The target is a recombinase family protein from Bacillota, possibly just one domain of it, and the binder is a nanobody.

Target sequence: MKKKLKAWIFCRVAPHSPTSLLTFQKEQLEEIAEACNMEVVGTTQVISDGKWLNGFEIKSLLIQIRRKKFDILLINSPYRISIYPDVYEEFETICRLYNVKVLTYMDYISK

Starting nanobody: QVQLVESGGGSVQPGGSLRLSCVVSGYTFSVPLMGWFRQVPGKGLEWVSGIDTEDDETYYADSVKGRFTISQDNAKNTVYLQMNSLKPEDTAMYYCAALAGDSSTKTEQRYWGKGTQVTVSS

The predicted pose of the binder on its target:
Amino acid sequence: MKKKLKAWIFCRVAPHSPTSLLTFQKEQLEEIAEACNMEVVGTTQVISDGKWLNGFEIKSLLIQIRRKKFDILLINSPYRISIYPDVYEEFETICRLYNVKVLTYMDYISK
Amino acid sequence: QVQLVESGGGSVQPGGSLRLSCVVSGYTFSVPLMGWFRQVPGKGLEWVSGIDTEDDETYYADSVKGRFTISQDNAKNTVYLQMNSLKPEDTAMYYCAALAGDSSTKTEQRYWGKGTQVTVSS
């Protein structure tokens, strides 16, 4: 019997954005999890400017990654973690250190 | 429904101390991080302190490091902020925050308390 991979969904929109965009991201990523037979173990929804890794929700996500609470992080795009590419690369390096794969919606649909 | 209730605010002279408490209830999904934010009227929210609820790892903004201490009861319902050596610039509305949620949706969101006022003046 194959073990299901555990997935965490992370959704972010900028301040003053419609909250429906959070729901849209969540629904898109849930479709990926279902198609790939992943178990969604949690979802984070946040409104923030997406600049640095010092935000409350990002700190919580990093704690869960360090504790290996899940195998796959599902995000719409790297921009959801940070609008700065070098900050995102730092985040992804942490994920790799703890054996968490980051899978984006665009990576999934472009195979 | 997730609820956060702060208490312990008040007025104190510079150099004094206050202890804030925050009780969280109504969640059925894990609460991995709790913390405190503050707001001076006319300015944005400033993060103050946080605690990892599983292993008690603590985090502080540079402006409060060494003066404030965050802690929790191991029963996991209450978080404390001990504020020592208070300065007039610490005057603000202090809000407790938690990431929490309902296990039926498995969705974490940030929740806020109503706030408790801290005033430091002569």

The site on the target combined a helical face, running from Phe56 to Arg67, with strands carrying Trp8, Thr43 and Gln45. Residues are numbered sequentially along each chain, without an antibody numbering scheme. All structures and binding effects here were computed, not measured. Each variant was built on and compared with the baseline, the best design up to that point.

## Variant 1: Asp52, Tyr59 and Ala98

Asp52Phe, Tyr59Ala and Ala98Met made predicted binding much weaker. Asp52, in CDR2, had formed a salt bridge with target Arg67, which phenylalanine cannot do. The other two had only grazed the target. No reliable bound structure emerged, so the cause was uncertain.

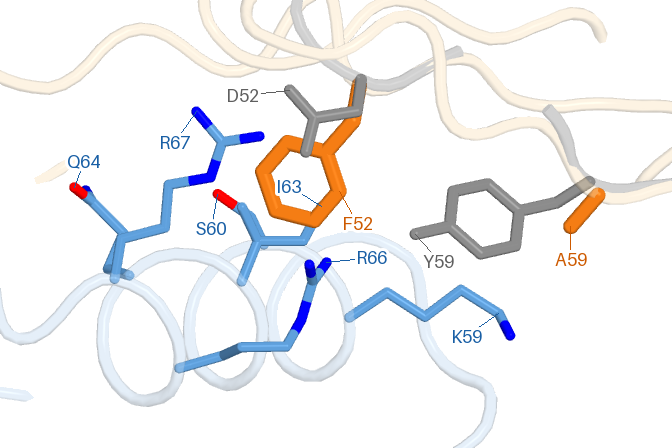
Asp52Phe and Tyr59Ala overlaid on the baseline pose near target Arg66 and Arg67, with old side chains gray, new ones orange and target residues blue. Each close-up shows one of several predicted models, with close polar atoms joined by dashes; the text counts only contacts that most of the models share.

## Variant 2: Tyr59 and Lys106

With Tyr59His and Lys106Asp, predicted affinity was far lower, and the model found no convincing pose. Lys106, in CDR3, had hydrogen-bonded to target Thr43 backbone to backbone. Aspartate could in principle keep that bond, so the reversed charge or the loss of tyrosine may have mattered instead.

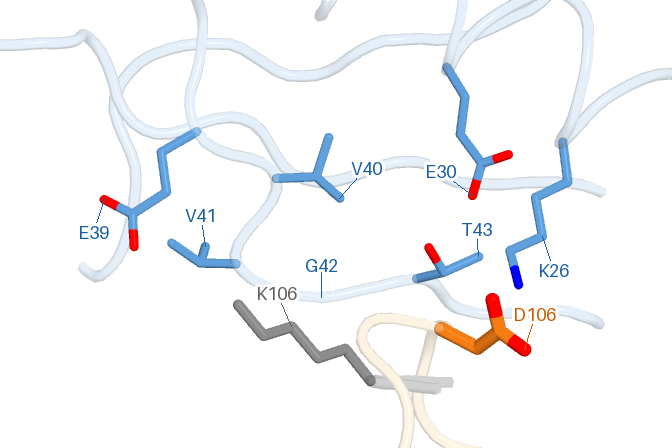
Lys106Asp overlaid on the baseline pose near target Glu39, Val41 and Thr43.

## Variant 3: Ala97 and Glu108

Ala97Val with Glu108Met was expected to reduce affinity sharply. In CDR3, Ala97 had rested against target Phe56, while Glu108 had met Trp8 and paired its backbone with Thr43 and Gln45. Valine might have crowded Phe56, but the pose was too uncertain to tell.

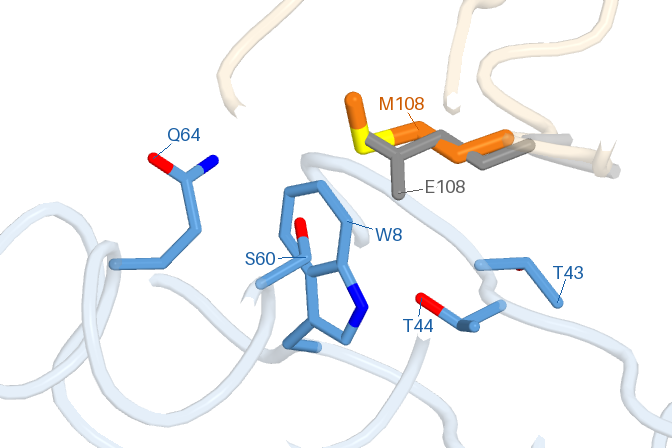
Glu108Met near target Trp8, Thr43 and Thr44.

## Variant 4: Asp52 and Ala97

The modelled interaction got much weaker with Asp52Gly and Ala97Gln, leaving no dependable pose. Glycine removed the charge that had paired with target Arg67, and glutamine put a longer, polar group where a methyl had met Phe56. Either could have been costly.

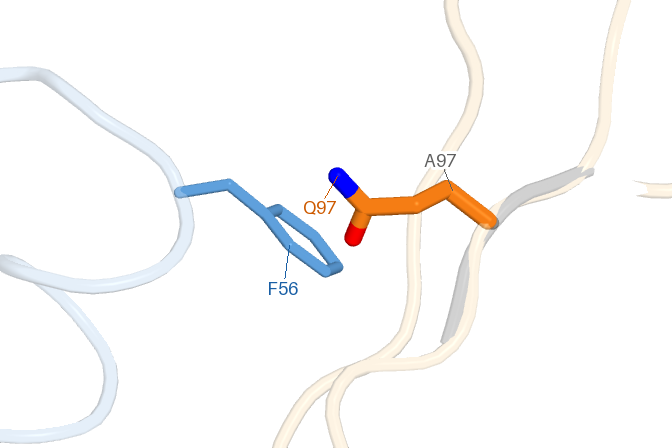
Ala97Gln overlaid on the baseline pose beside target Phe56.

## Variant 5: Ala97 and Arg110

Ala97Ser and Arg110Met greatly reduced predicted binding. Both original residues had touched target Phe56, and Arg110 had also formed a salt bridge with target Glu57. Uncharged methionine cannot replace that bridge, though no trustworthy structure was available to test this explanation.

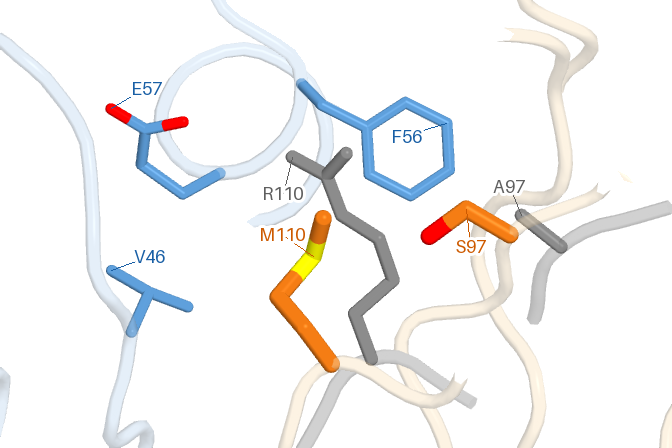
Arg110Met and Ala97Ser near target Phe56 and Glu57.

## Variant 6: Leu99 and Lys106

Leu99Met and Lys106Arg made predicted binding stronger. Methionine kept leucine's contacts with target Phe56 and Glu57 and also reached Ser60. Arginine retained the backbone bond to Thr43, while lying against Val41 and hydrogen-bonding to its backbone. Binder Leu33 also picked up target Lys59 and Ile63. The longer side chains may have helped the interface close, and both entered the baseline.

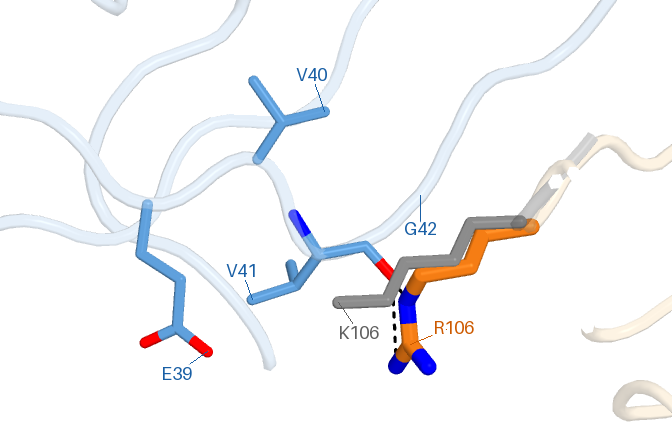
Lys106Arg beside target Val41 and Gly42.

## Variant 7: Tyr59, Thr107 and Arg110

Predicted affinity fell steeply with Tyr59His, Thr107Glu and Arg110Phe. The original residues had made polar contacts with target Arg66, Lys26 and Glu57, respectively. Phenylalanine ruled out the Glu57 salt bridge, but without a credible pose the fate of the others was unknown.

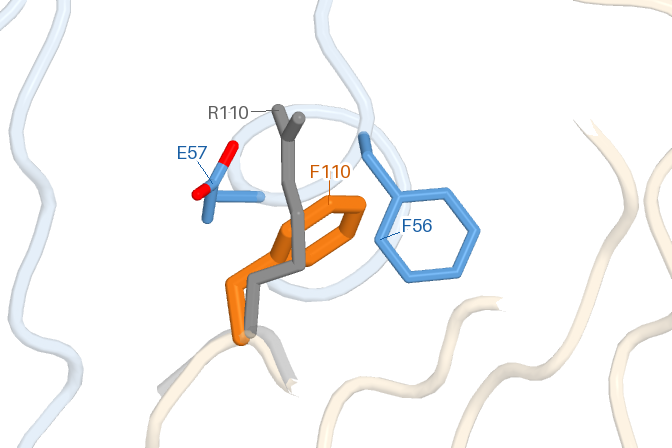
Arg110Phe overlaid on the baseline pose near target Phe56 and Glu57.

## Variant 8: Pro32, Thr107 and Glu108

Pro32Ile, Thr107Ile and Glu108Val improved predicted binding. In CDR1, proline had only skimmed the target helix, whereas isoleucine settled against Ser60, Ile63 and Gln64. Ile107 traded a hydrogen bond to target Lys26 for packing against it. Val108 gave up a hydrogen bond to Gln64 but added contact with Thr44, keeping Trp8 and the backbone pairing.

Beta-branched side chains favor strand geometry, which may have suited this stretch of CDR3, and the added nonpolar contact plausibly outweighed the lost bonds. All three changes were carried forward.

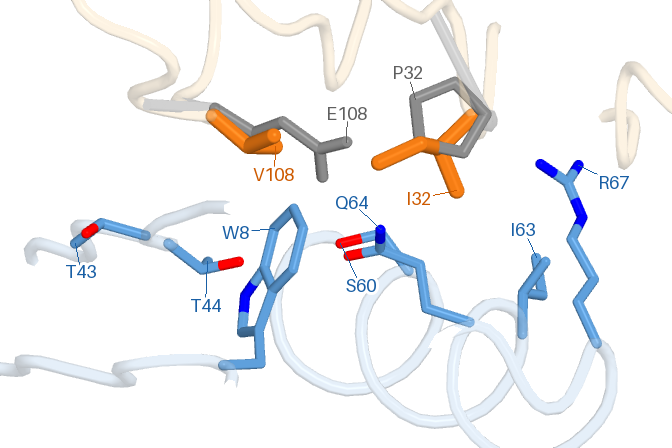
Glu108Val and Pro32Ile near target Trp8, Thr44, Ser60, Ile63 and Gln64.

## Variant 9: Leu33, Asp52 and Asp55

Leu33Phe, Asp52Trp and Asp55His left the modelled interaction far weaker, with no settled pose. Leu33 had fitted among target Phe56, Lys59, Ser60 and Ile63, and Asp52 by then bridged both Arg66 and Arg67. The larger rings may have crowded the helix, while CDR2 lost two negative charges.

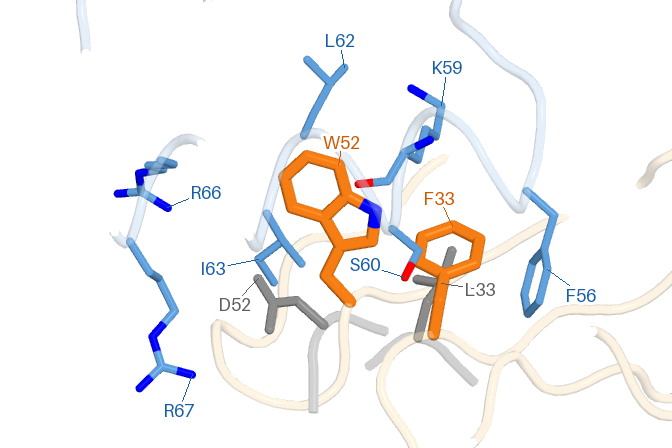
Leu33Phe and Asp52Trp near target Phe56, Ile63, Arg66 and Arg67.

## Variant 10: Ala97, Arg106 and Ile107

Predicted binding was much weaker with Ala97Pro, Arg106Lys and Ile107Leu. Proline still touched target Phe56, lysine lost the hydrogen bond to Val41, and leucine exchanged Lys26 for Thr43. These modest shifts hardly explained so large a drop. Proline, which lacks a backbone NH, might have disturbed the base of CDR3.

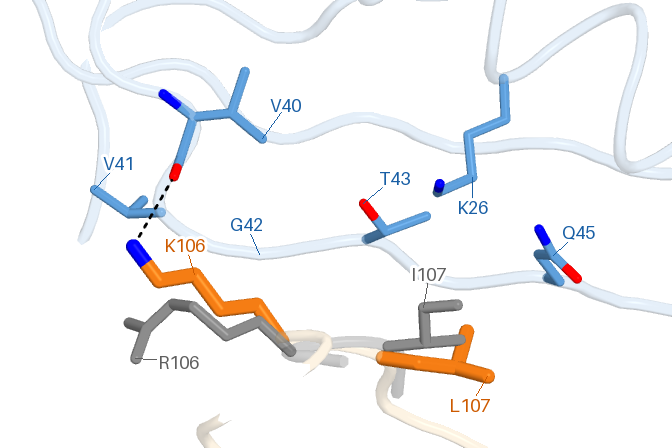
Arg106Lys and Ile107Leu near target Lys26, Val41, Thr43 and Gln45.

## Variant 11: Ser30 and Ser103

Ser30Thr and Ser103Arg were expected to enhance affinity. Neither position, in CDR1 and CDR3 respectively, touched the target consistently before or after, so contacts offered no explanation. Both changes joined the baseline.

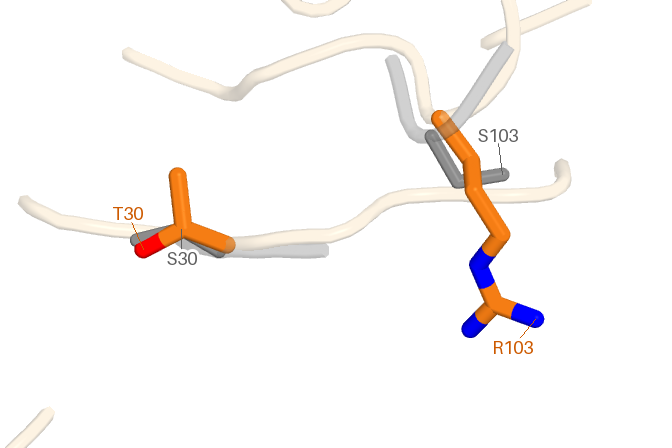
Ser30Thr and Ser103Arg, with no target residue close enough to draw.

## Variant 12: Ala97 and Ala98

Predicted affinity was lower with Ala97Leu and Ala98Ser. Leucine still met target Phe56 and serine only brushed it, but binder Arg110 lost its contact with the ring. Extra bulk at position 97 may have disrupted the packing around it.

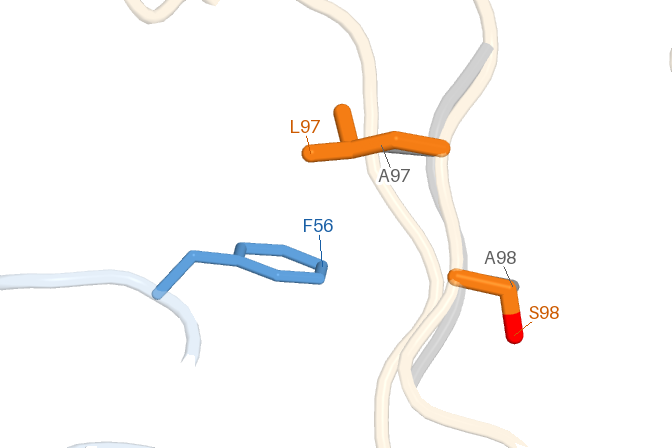
Ala97Leu and Ala98Ser beside target Phe56.

## Variant 13: Phe29, Gly35 and Asp52

Phe29Arg, Gly35Thr and Asp52Asn reduced predicted binding severely, and no clear pose remained. Phe29 had lain against target Trp8, and Gly35 just within reach of Phe56. Asparagine resembles aspartate in shape but cannot form its salt bridges with Arg66 and Arg67, one possible contributor.

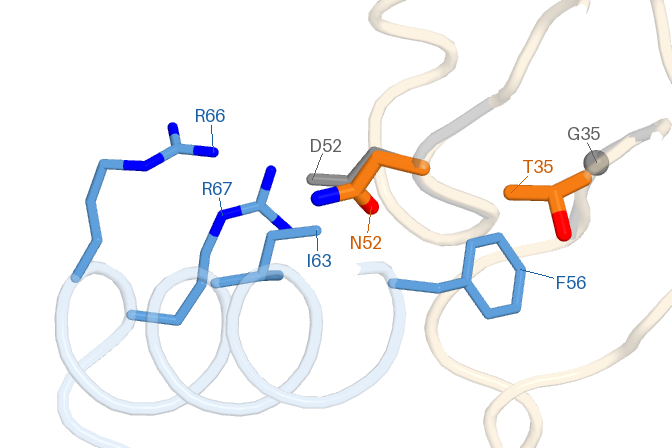
Asp52Asn and Gly35Thr overlaid on the baseline pose near target Phe56, Arg66 and Arg67.

## Variant 14: Leu33, Ile107 and Gln109

With Leu33Met, Ile107Leu and Gln109Phe, the modelled interaction became much weaker. Leu33 had fitted the target helix, Ile107 had met Lys26 and Gln45, and Gln109 had skimmed Gln45. The first two swaps kept hydrophobic character, hinting that shape could matter, but no reliable pose supported that reading.

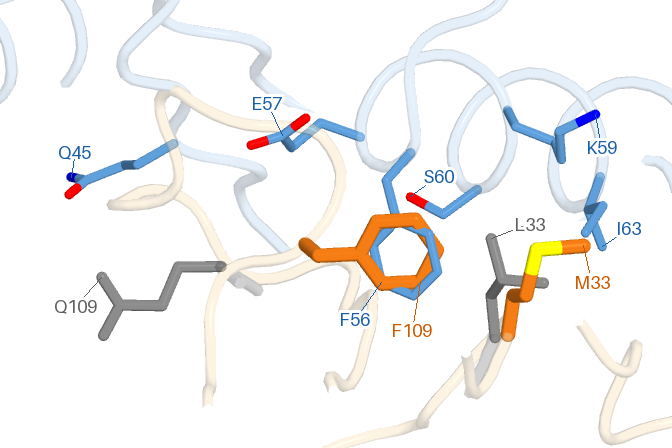
Leu33Met and Gln109Phe overlaid on the baseline pose near target Gln45, Phe56 and Ile63.

## Variant 15: Ala97 and Ala98

Ala97Phe with Ala98Tyr gave far lower predicted affinity and no convincing complex. Two aromatic rings replaced methyl groups near target Phe56, and there was probably too little room for them.

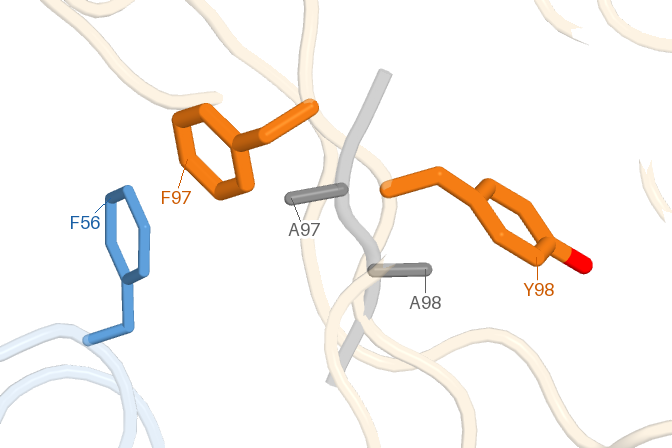
Ala97Phe and Ala98Tyr beside target Phe56.

## Variant 16: Leu33, Arg106 and Ile107

Leu33Tyr, Arg106Leu and Ile107Leu were expected to reduce affinity greatly. Tyrosine kept leucine's partners, but Leu106 lost the hydrogen bond to target Val41 and Leu107 left Lys26. Elsewhere, binder Phe29 lost Trp8, and Glu54 and Asp55 lost salt bridges to Lys69 and Arg67, suggesting a wider shift in fit.

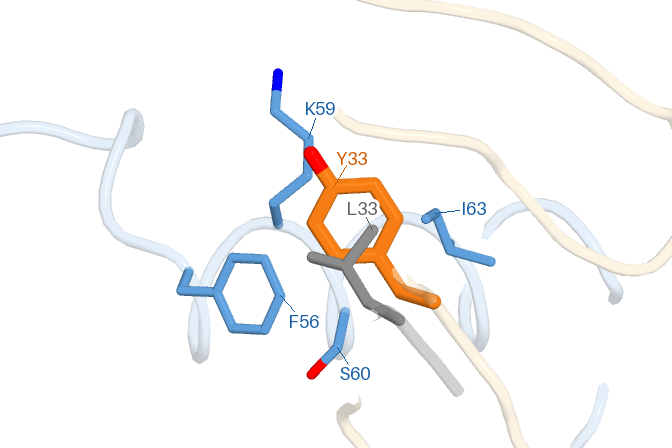
Leu33Tyr against target Phe56, Lys59, Ser60 and Ile63.

## Variant 17: Phe29, Ile107 and Arg110

Predicted binding weakened substantially with Phe29Asn, Ile107Val and Arg110Tyr. Asparagine lost target Trp8, and the shorter valine no longer reached Lys26. Tyrosine added contact with Val46 but offered target Glu57 only a hydrogen bond in place of a salt bridge. Binder Ala97 also lost Phe56, so the cost may have been cumulative.

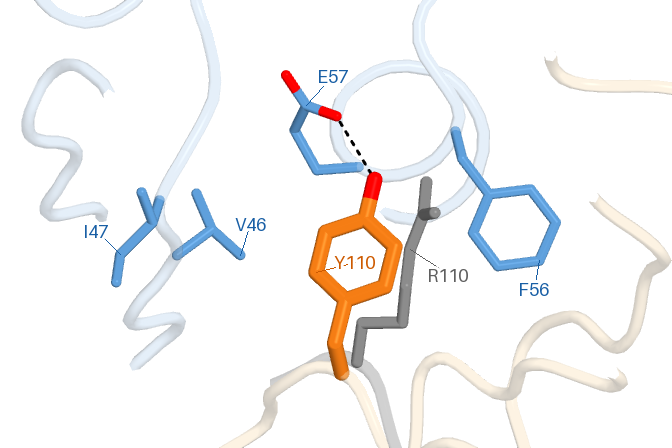
Arg110Tyr near target Val46, Phe56 and Glu57.

## Variant 18: Ile32 and Arg106

Ile32Val and Arg106Lys left predicted binding essentially unchanged, and the baseline stayed. Valine retained target Ser60, Ile63 and Gln64. Lysine kept the Thr43 backbone bond but lost the bond to Val41. That bond thus seemed dispensable, pointing to the other changes as the likelier trouble in variant 10.

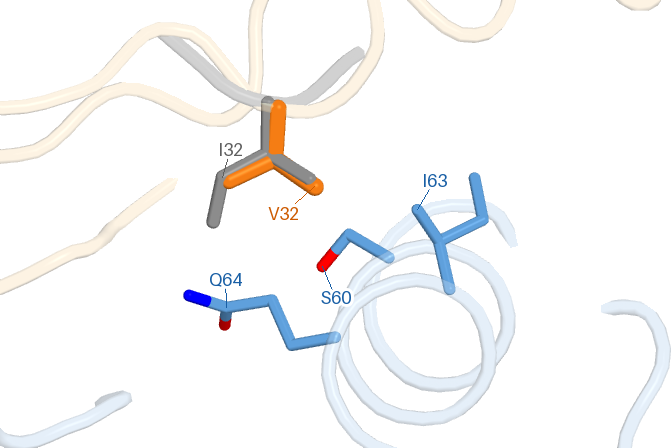
Ile32Val against target Ser60, Ile63 and Gln64.

## What this target wants

The best design was variant 11, carrying Ser30Thr, Pro32Ile, Leu99Met, Ser103Arg, Lys106Arg, Thr107Ile and Glu108Val. Its modelled interface was confident, and its predicted binding was much stronger than at the start.

Final nanobody: QVQLVESGGGSVQPGGSLRLSCVVSGYTFTVILMGWFRQVPGKGLEWVSGIDTEDDETYYADSVKGRFTISQDNAKNTVYLQMNSLKPEDTAMYYCAAMAGDRSTRIVQRYWGKGTQVTVSS

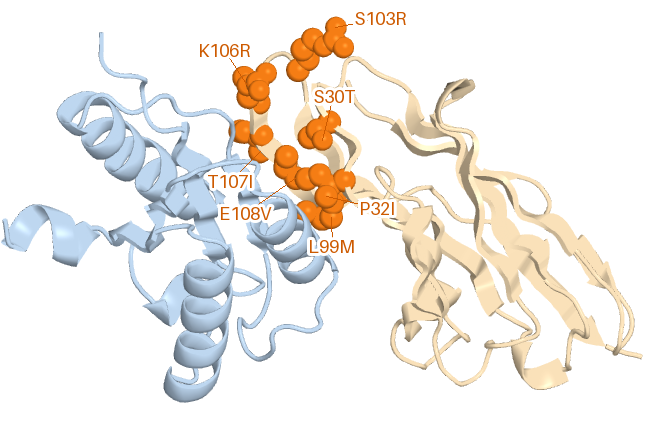
The final complex, with the target pale blue, the binder pale orange and side chains that differ from the start as orange spheres.

No change was tested alone, so lessons about single positions remain inferences. Along the target helix, the predictions favored isoleucine or valine at binder position 32 and leucine at 33, with Phe37, a small Ala97, Met99 and Arg110 surrounding target Phe56. Along the strand, they favored backbone pairing with Thr43 and Gln45, using arginine or lysine at binder position 106, followed by Ile107 and Val108. Val108 and Phe29 together covered target Trp8.

The predictions also favored complementary charge: binder Asp52, Glu54, Asp55 and Glu57 facing the target's Arg66, Arg67 and Lys69, and binder Arg110 facing target Glu57. Every variant that replaced Phe29, Leu33, Asp52, Ala97 or Arg110, or put leucine at 107, had lower predicted affinity, making those the changes to avoid.